Designing a nanobody against a bacterial phage-related protein

Our target is a phage-related protein from bacteria: MKTFQFINKQSHKEFKALPDQIQKRFANDLNAIAQNKAPFSKFKHLTDSVGTGAIELIENGRPAYRTIYVAKFGDTVYILHSFTKTTNGVDRKAMDTAKRRYKAMLKEIEK

Our starting nanobody, numbered sequentially rather than by an antibody scheme: QVQLVESGGGVVQPGRSLRLSCAASGFIVEYGTMGWYRQAPGKQRELVASIFLSIGFTNYADSVKGRFTISRDNSKNTMYLQMNSLKPEDTAVYYCATKGGLLSRRQTYWGQGTQVTVSS

This is the structural model for those sequences.
Amino acid sequence: MKTFQFINKQSHKEFKALPDQIQKRFANDLNAIAQNKAPFSKFKHLTDSVGTGAIELIENGRPAYRTIYVAKFGDTVYILHSFTKTTNGVDRKAMDTAKRRYKAMLKEIEK
Amino acid sequence: QVQLVESGGGVVQPGRSLRLSCAASGFIVEYGTMGWYRQAPGKQRELVASIFLSIGFTNYADSVKGRFTISRDNSKNTMYLQMNSLKPEDTAVYYCATKGGLLSRRQTYWGQGTQVTVSS
């Protein structure tokens, strides 16, 4: 059973800014992932846009919500980026943010 | 410096209850994970229950679901483990642990442990 970390204070603030119902749904997903089980929500691998082992949890709707995590490394689930999807199409800024945080995660855990 | 102080262990008969406490000091737990681990003789230490403090995620090992409840007193920076319907297989040293919830502060800190013995 794994533990959790936010990459930084901003990633923590982003998750807390999600609606309470969405936080609870993603919390259930993350708890399942920490037990090495599949998430309940829809998800997408972000290998090319973010990095190997990066996964986006998806809550569709108007608005839609996302949280990006990595559970590939050690005993920890890393929460990289959470956001509201208020625009159509791929959120390039959200992917760039998650990719930057993924690289920072790798640099820190290799120390 | 982070300090963790466990209390509440003891010897009880099967079916009884115990409540463990873990008081934390010197650590900002708002972003952290706190958990209870246990280690029986000759076995590996296992995570029993955890709470992700900033958003209240709780997680339980299958062997304790429905019997154990982890909780937190925000005003005292204290975590609890309510252990109901105790069984002999719950006999172990129970450790409180905390891990910083931010990547730059990810060291795990351990308490000294408290013995829980369930026997008739």

Every structure and binding effect here is computed, not measured.

1. We try p.Ile55Val with p.Arg105Ser, and predicted binding rises. In CDR2, the smaller Val55 keeps isoleucine's contacts with target Phe15 and Lys16 and adds Phe6, while binder Phe57 now reaches target Ile79. In CDR3, Ser105 gives up only a glancing touch on target Gln5. Closer hydrophobic packing may explain the gain, and both swaps carry forward.

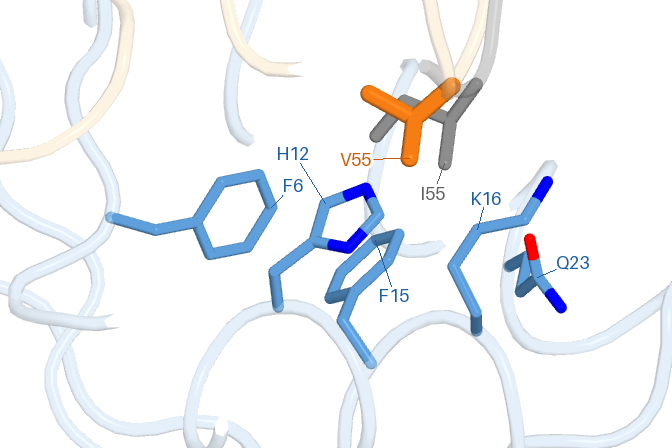
Here is p.Ile55Val by target Phe6, Phe15 and Lys16, with the old side chain gray, the new orange and target residues blue. Dashes in these pictures mark polar contacts in a single prediction; only those that persist from model to model count as bonds in the text.

2. With p.Val55Pro, p.Thr58Ser and p.Leu103Tyr, the modelled complex seems more loosely bound. No reliable pose emerges. Binder Leu103 normally rests against target Ile7, Tyr78, Met105 and Glu108, where tyrosine may be too bulky; proline could also distort CDR2. We keep none of them.

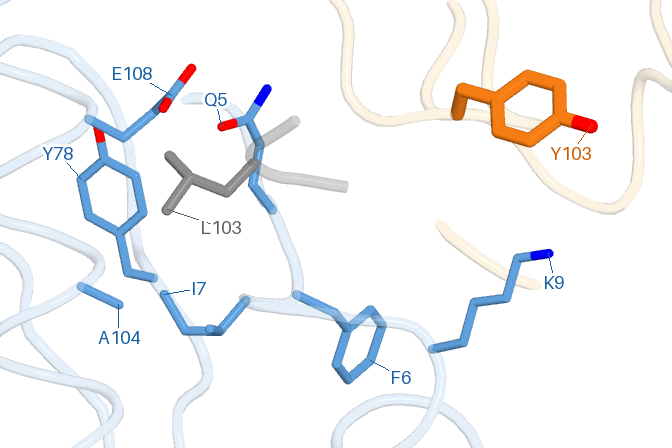
The p.Leu103Tyr swap is laid onto the earlier pose, near target Ile7, Tyr78 and Glu108.

3. The computed binding call for p.Phe57Tyr, p.Gly100Val and p.Leu102Asp is a loss. Binder Tyr57 leaves target Phe4, Phe15, Leu30 and Ile79 to hydrogen-bond with the Lys24 backbone, perhaps because its hydroxyl suits that greasy patch poorly. Binder Asp102 stays by target Asn8 and Lys9, but CDR3 loses its backbone bonds to target Gln5 and Phe6.

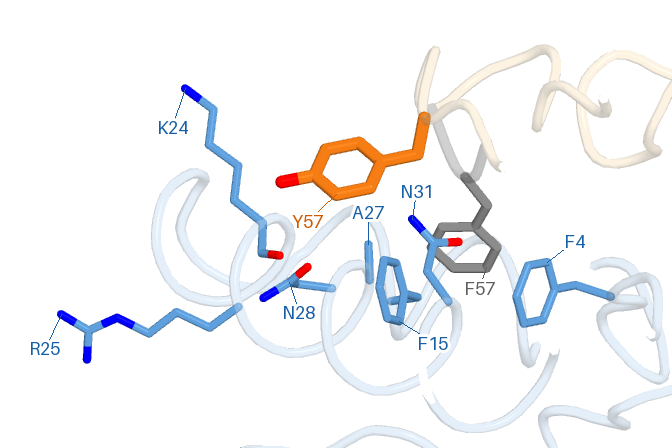
We see p.Phe57Tyr among target Phe4, Phe15, Lys24 and Ala27.

4. Should the binder carry p.Phe57Gln, p.Gly100Leu and p.Arg106His, its affinity is expected to fall. The polar Gln57 trades most of the ring's hydrophobic contacts for a hydrogen bond to target Asn28. In CDR3, Leu100 loses the bond to target Gln5, and His106 lets go of target Glu108. Any of these could contribute.

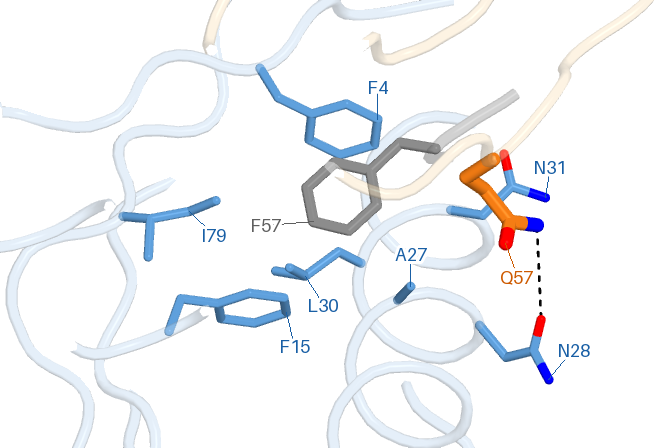
This is p.Phe57Gln with target Ala27, Asn28 and Asn31.

5. The predicted verdict on p.Thr58Leu with p.Lys99Ser is steady binding. Binder position 58 bonds to target Asn31 through its backbone, which leucine does too. Binder Lys99 only brushes target Thr3, Gln5 and Thr76, so serine seemingly has little to lose. We stay with the round 1 design.

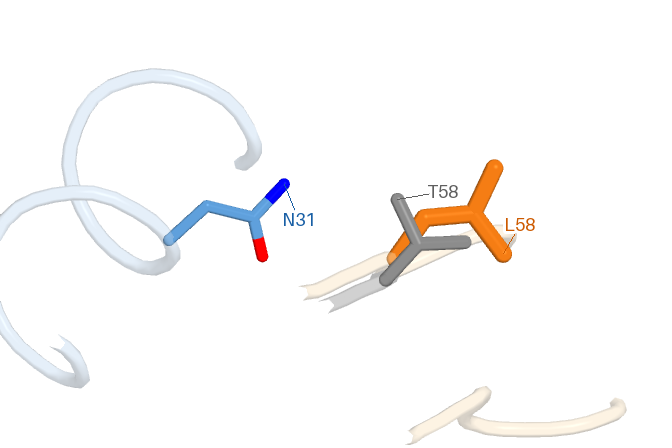
Here p.Thr58Leu sits beside target Asn31.

6. Relative to the best design so far, p.Phe52Arg, p.Leu102Val and p.Leu103Lys make a far poorer predicted binder, with no trustworthy placement. Binder Phe52 normally lies against target Phe4 and Phe6, and binder Leu103 against a largely nonpolar surface. Burying charges there is probably costly.

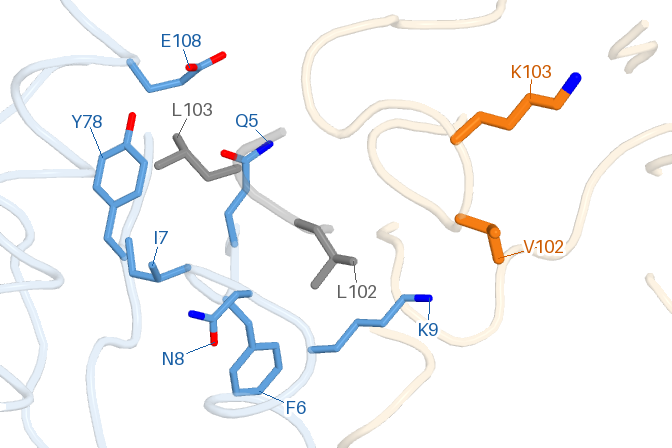
We overlay p.Leu103Lys and p.Leu102Val on the earlier pose, by target Ile7, Asn8 and Tyr78.

7. We try p.Asn59Gln alone, and modelled binding holds steady. The longer CDR2 amide keeps target Met1 and reaches Phe4, but gives up hydrogen bonds to target Lys2 and Gln35. The trade appears even, and the swap is not kept.

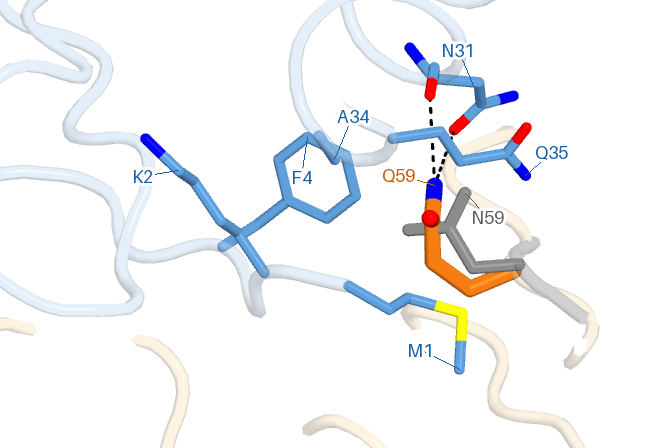
We see p.Asn59Gln near target Met1, Lys2, Phe4 and Gln35.

8. With p.Phe52Pro and p.Leu103Tyr, the predicted complex seems much more loosely bound, and its arrangement is uncertain. Proline removes the ring that meets target Phe4 and Phe6 and may bend the binder's backbone. Tyrosine may again crowd the leucine's site.

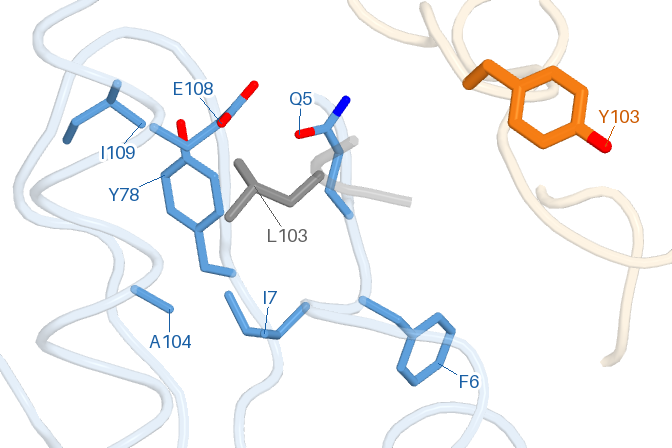
Laid onto the earlier pose, p.Leu103Tyr appears with target Phe6, Ile7 and Tyr78.

9. The computed call for p.Tyr31Asn, p.Gly100His and p.Arg106Ile is a loss of binding. In CDR1, Asn31 merely skims target Lys9 and His12, where tyrosine packs. CDR3 loses its hydrogen bonds to target Gln5, Phe6 and Glu108. As in round 3, replacing the glycine may shift the loop.

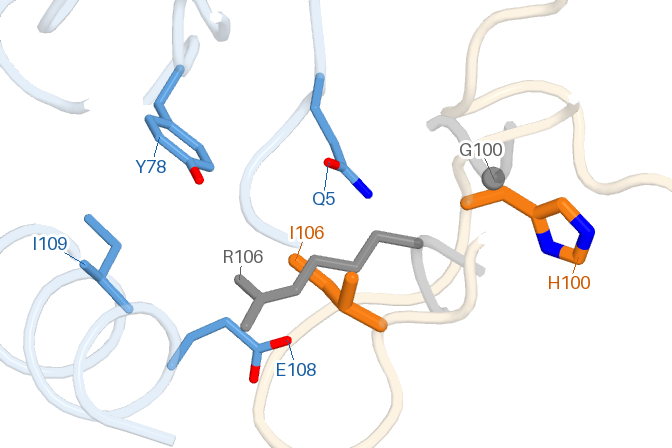
Here are p.Arg106Ile and p.Gly100His with target Gln5, Tyr78 and Glu108.

10. Should the binder carry p.Ser54Phe and p.Leu102Tyr, its predicted affinity falls sharply. There is no dependable pose to inspect. The small binder Ser54 normally bonds to target His12 and Lys16, while binder Leu102 lies on target Asn8 and Lys9. Large rings may not fit these polar spots.

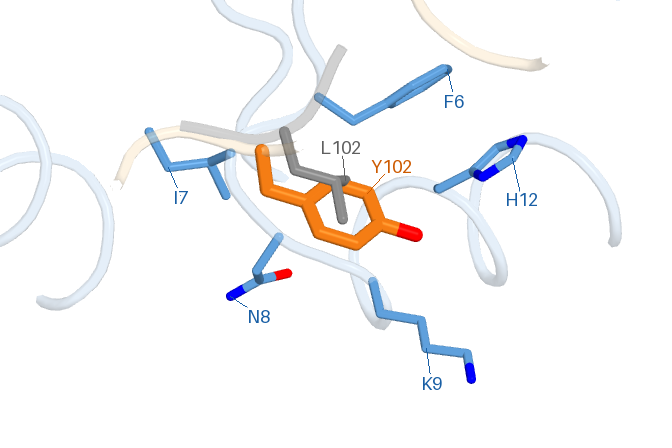
This is p.Leu102Tyr near target Asn8, Lys9 and His12.

11. The predicted verdict on p.Val55Leu with p.Phe57Ile is improved binding. Binder Leu55 holds target Phe6 and Phe15, binder Ile57 meets target Phe4, Ala27 and Asn31, and binder Asn59 gains a bond to that asparagine. Contacts with target Lys16, Leu30 and Ile79 are lost, so the benefit may lie in how these hydrophobic shapes fit together. Both swaps carry forward.

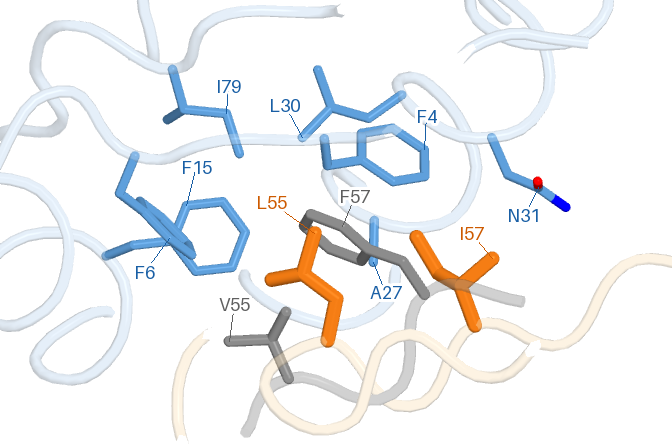
We see p.Phe57Ile and p.Val55Leu among target Phe4, Phe6, Phe15 and Ala27.

12. Against the best design so far, p.Asn59Glu and p.Leu103Tyr give a much poorer predicted binder. Glutamate puts a charge where a neutral amide bonds to target Asn31 and Gln35. Like the earlier Tyr103 variants, this one cannot be placed reliably, which casts suspicion on tyrosine without isolating it.

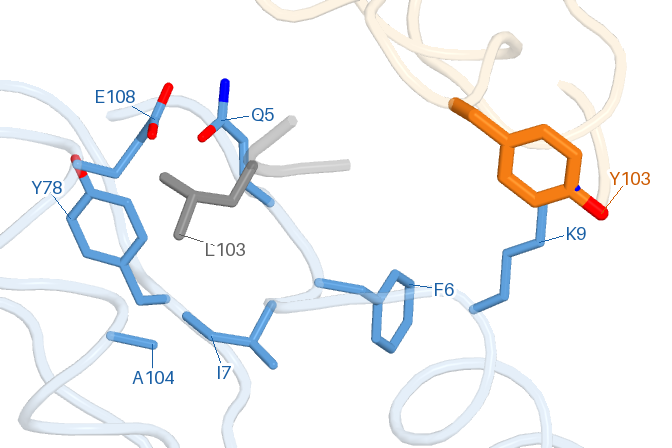
We overlay p.Leu103Tyr on the earlier pose, beside target Ile7, Tyr78 and Glu108.

13. We try p.Asn59Gln again, and predicted binding rises. Glutamine stays on target Met1 and exchanges bonds to target Asn31 and Gln35 for one to the Lys2 backbone. The same swap is neutral in round 7, so its extra reach apparently pays off beside binder Leu55 and Ile57. We keep it.

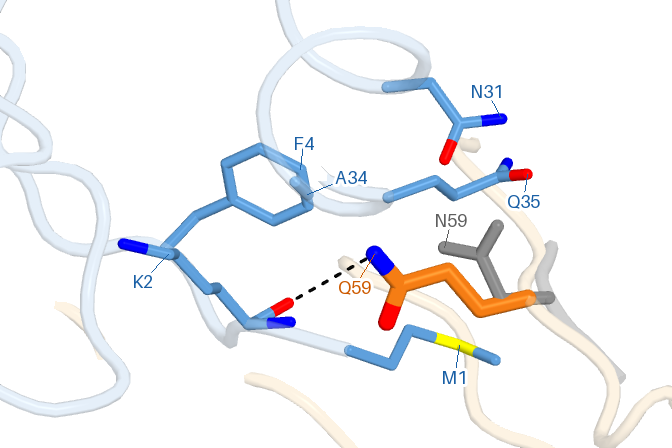
Here p.Asn59Gln appears with target Met1, Lys2, Asn31 and Gln35.

14. With p.Phe52Val, p.Lys99Leu and p.Ser104Ala, the modelled complex seems just as tightly bound. Binder Val52 keeps target Phe4 but loses Phe6, and hydrogen bonds to target His12 and Glu108 go. Possibly in compensation, binder Leu55 spreads onto target Phe4 and Leu30, and binder Leu99 meets target Thr3. The round 13 design stays.

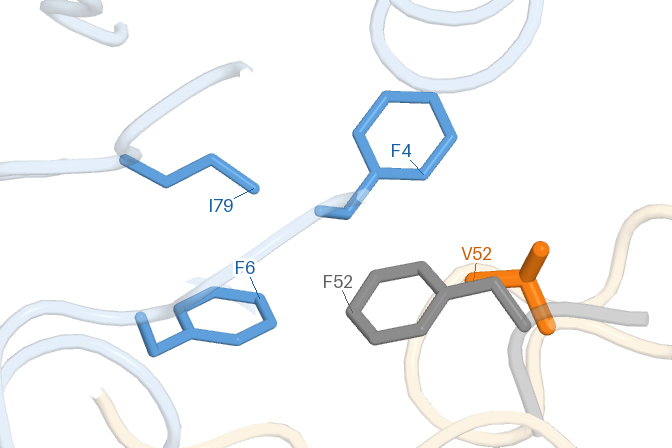
This is p.Phe52Val by target Phe4, Phe6 and Ile79.

15. The computed binding call for p.Thr58Ile, p.Gln59Asn and p.Lys99Leu is a large loss. Binder Asn59 bonds to target Gln35 instead of Lys2, undoing round 13. Neither new hydrophobic side chain finds a lasting contact, and binder Arg106 loosens its hold on target Glu108, which may add to the cost.

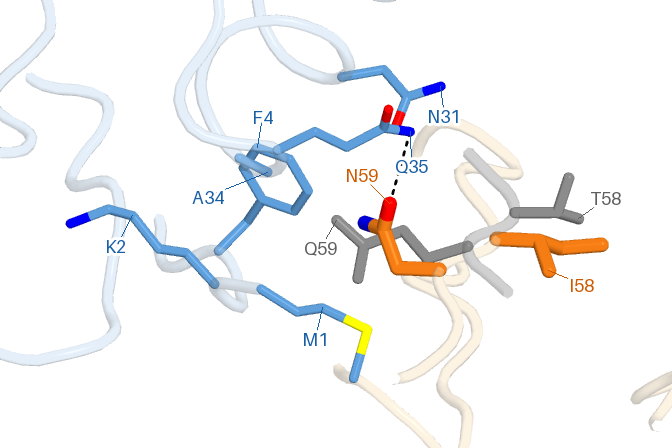
We see p.Gln59Asn and p.Thr58Ile near target Lys2, Asn31 and Gln35.

16. Should the binder carry p.Phe52Val and p.Lys99Leu, its affinity is expected to fall. Valine again loses target Phe6, and leucine now has no stable partner. Only binder Ala104 separates round 14 from this variant, so alanine appears to help, although, like serine, it only grazes target Glu108.

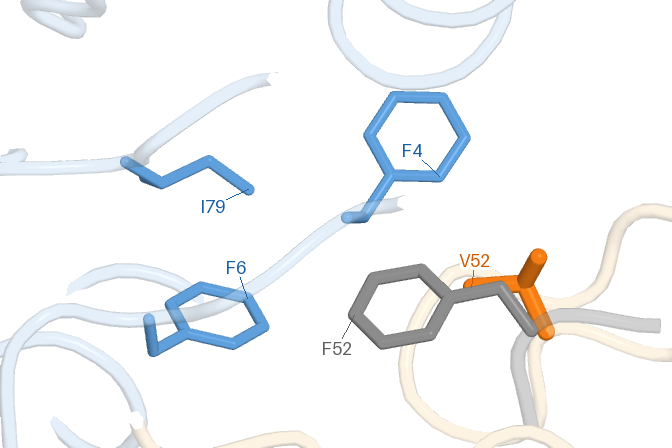
Here p.Phe52Val is drawn with target Phe4, Phe6 and Ile79.

17. The predicted verdict on p.Lys99Leu alone is much worse binding. Neither side chain does more than brush the target, so the effect is probably indirect. Binder Gly100 loses its bond to target Gln5, and binder Arg106 stops packing against target Gln5 and Glu108. New contacts from binder Thr33 to target Thr3 and Phe4 evidently do not compensate.

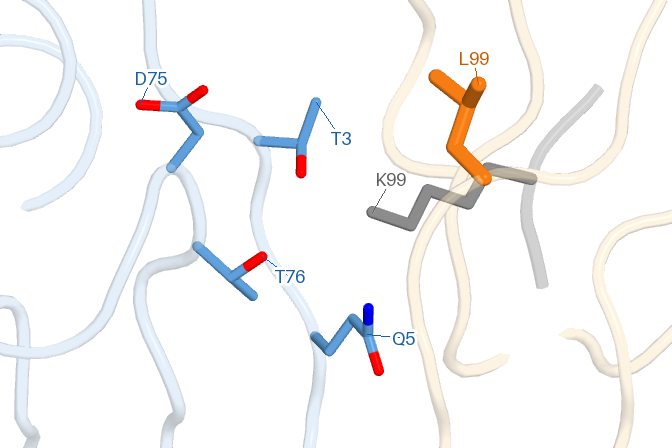
This is p.Lys99Leu near target Thr3, Gln5 and Thr76.

18. Relative to the best design so far, p.Gly100Asn and p.Gln107Lys make a far poorer predicted binder. Binder Asn100 keeps its backbone bond to target Gln5, and binder position 107 stays out of contact, so local contacts explain little. The cost may lie elsewhere: binder Arg106 loses its salt bridge to target Glu108, and binder Gln59 its bond to target Lys2.

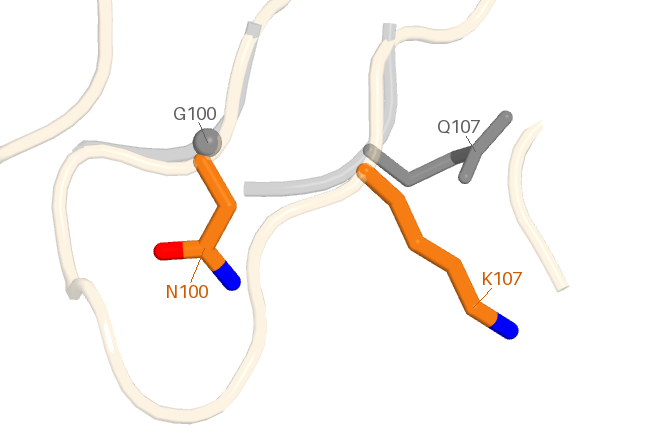
We see p.Gly100Asn and p.Gln107Lys, with no target residue close enough to draw.

19. We try p.Thr58Ile, p.Lys99Leu and p.Ser104Ala, and predicted binding rises. Binder Leu99 settles against target Thr3, and binder Ser54 gains target Phe6. Binder Ile58 and Ala104, like the residues they replace, hardly touch the target. Leucine packs this way only in variants with Ala104, suggesting that alanine helps position CDR3. All three swaps carry forward.

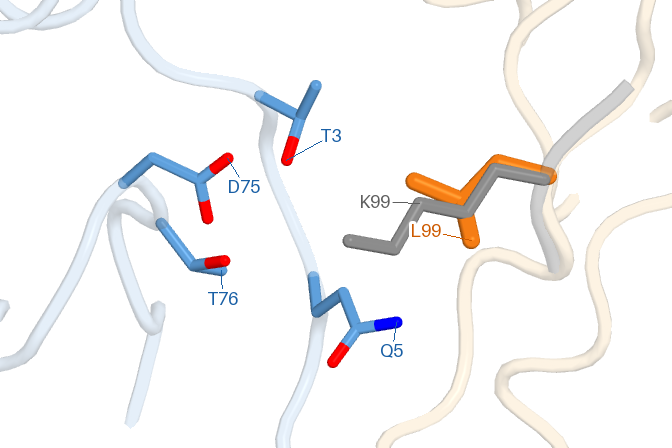
Here p.Lys99Leu sits by target Thr3, Gln5 and Thr76.

The round 19 design is the overall best, with a confidently modelled interface and far better predicted binding than the start. It carries p.Ile55Leu, p.Phe57Ile, p.Thr58Ile, p.Asn59Gln, p.Lys99Leu, p.Ser104Ala and p.Arg105Ser.

Its sequence is: QVQLVESGGGVVQPGRSLRLSCAASGFIVEYGTMGWYRQAPGKQRELVASIFLSLGIIQYADSVKGRFTISRDNSKNTMYLQMNSLKPEDTAVYYCATLGGLLASRQTYWGQGTQVTVSS

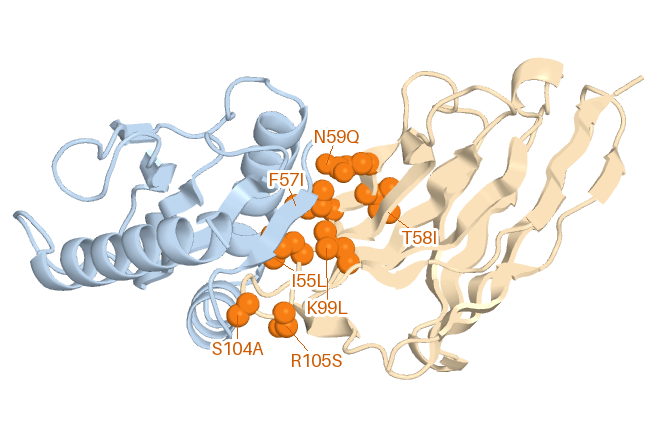
The whole final complex has the target pale blue, the binder pale orange and side chains that differ from the start as orange spheres.

So what does this target want? In CDR2, the predictions favor hydrophobic side chains, Phe52, Leu55 and Ile57, over target Phe4, Phe6, Phe15 and Ala27. Around them, they favor neutral hydrogen bonders: a small Ser54 for target His12, and Gln59 reaching the target's Lys2 backbone.

In CDR3, they favor Gly100, Gly101 and Leu103 bonding through their backbones to target Gln5 and Phe6. The best design also keeps Leu102 on target Asn8 and Lys9, the Leu103 side chain against target Ile7, Tyr78 and Met105, and Arg106 paired with target Glu108. Binder Leu99 is favored only together with Ile58 and Ala104.

The predictions disfavor variants with charge at binder positions 52, 59, 102 or 103, polar groups at 57, proline in CDR2, aromatic rings at 54, 102 or 103, or any tested replacement of Gly100. Those warnings come from combined swaps, so each is an inference, and a swap's predicted value can change with its neighbors.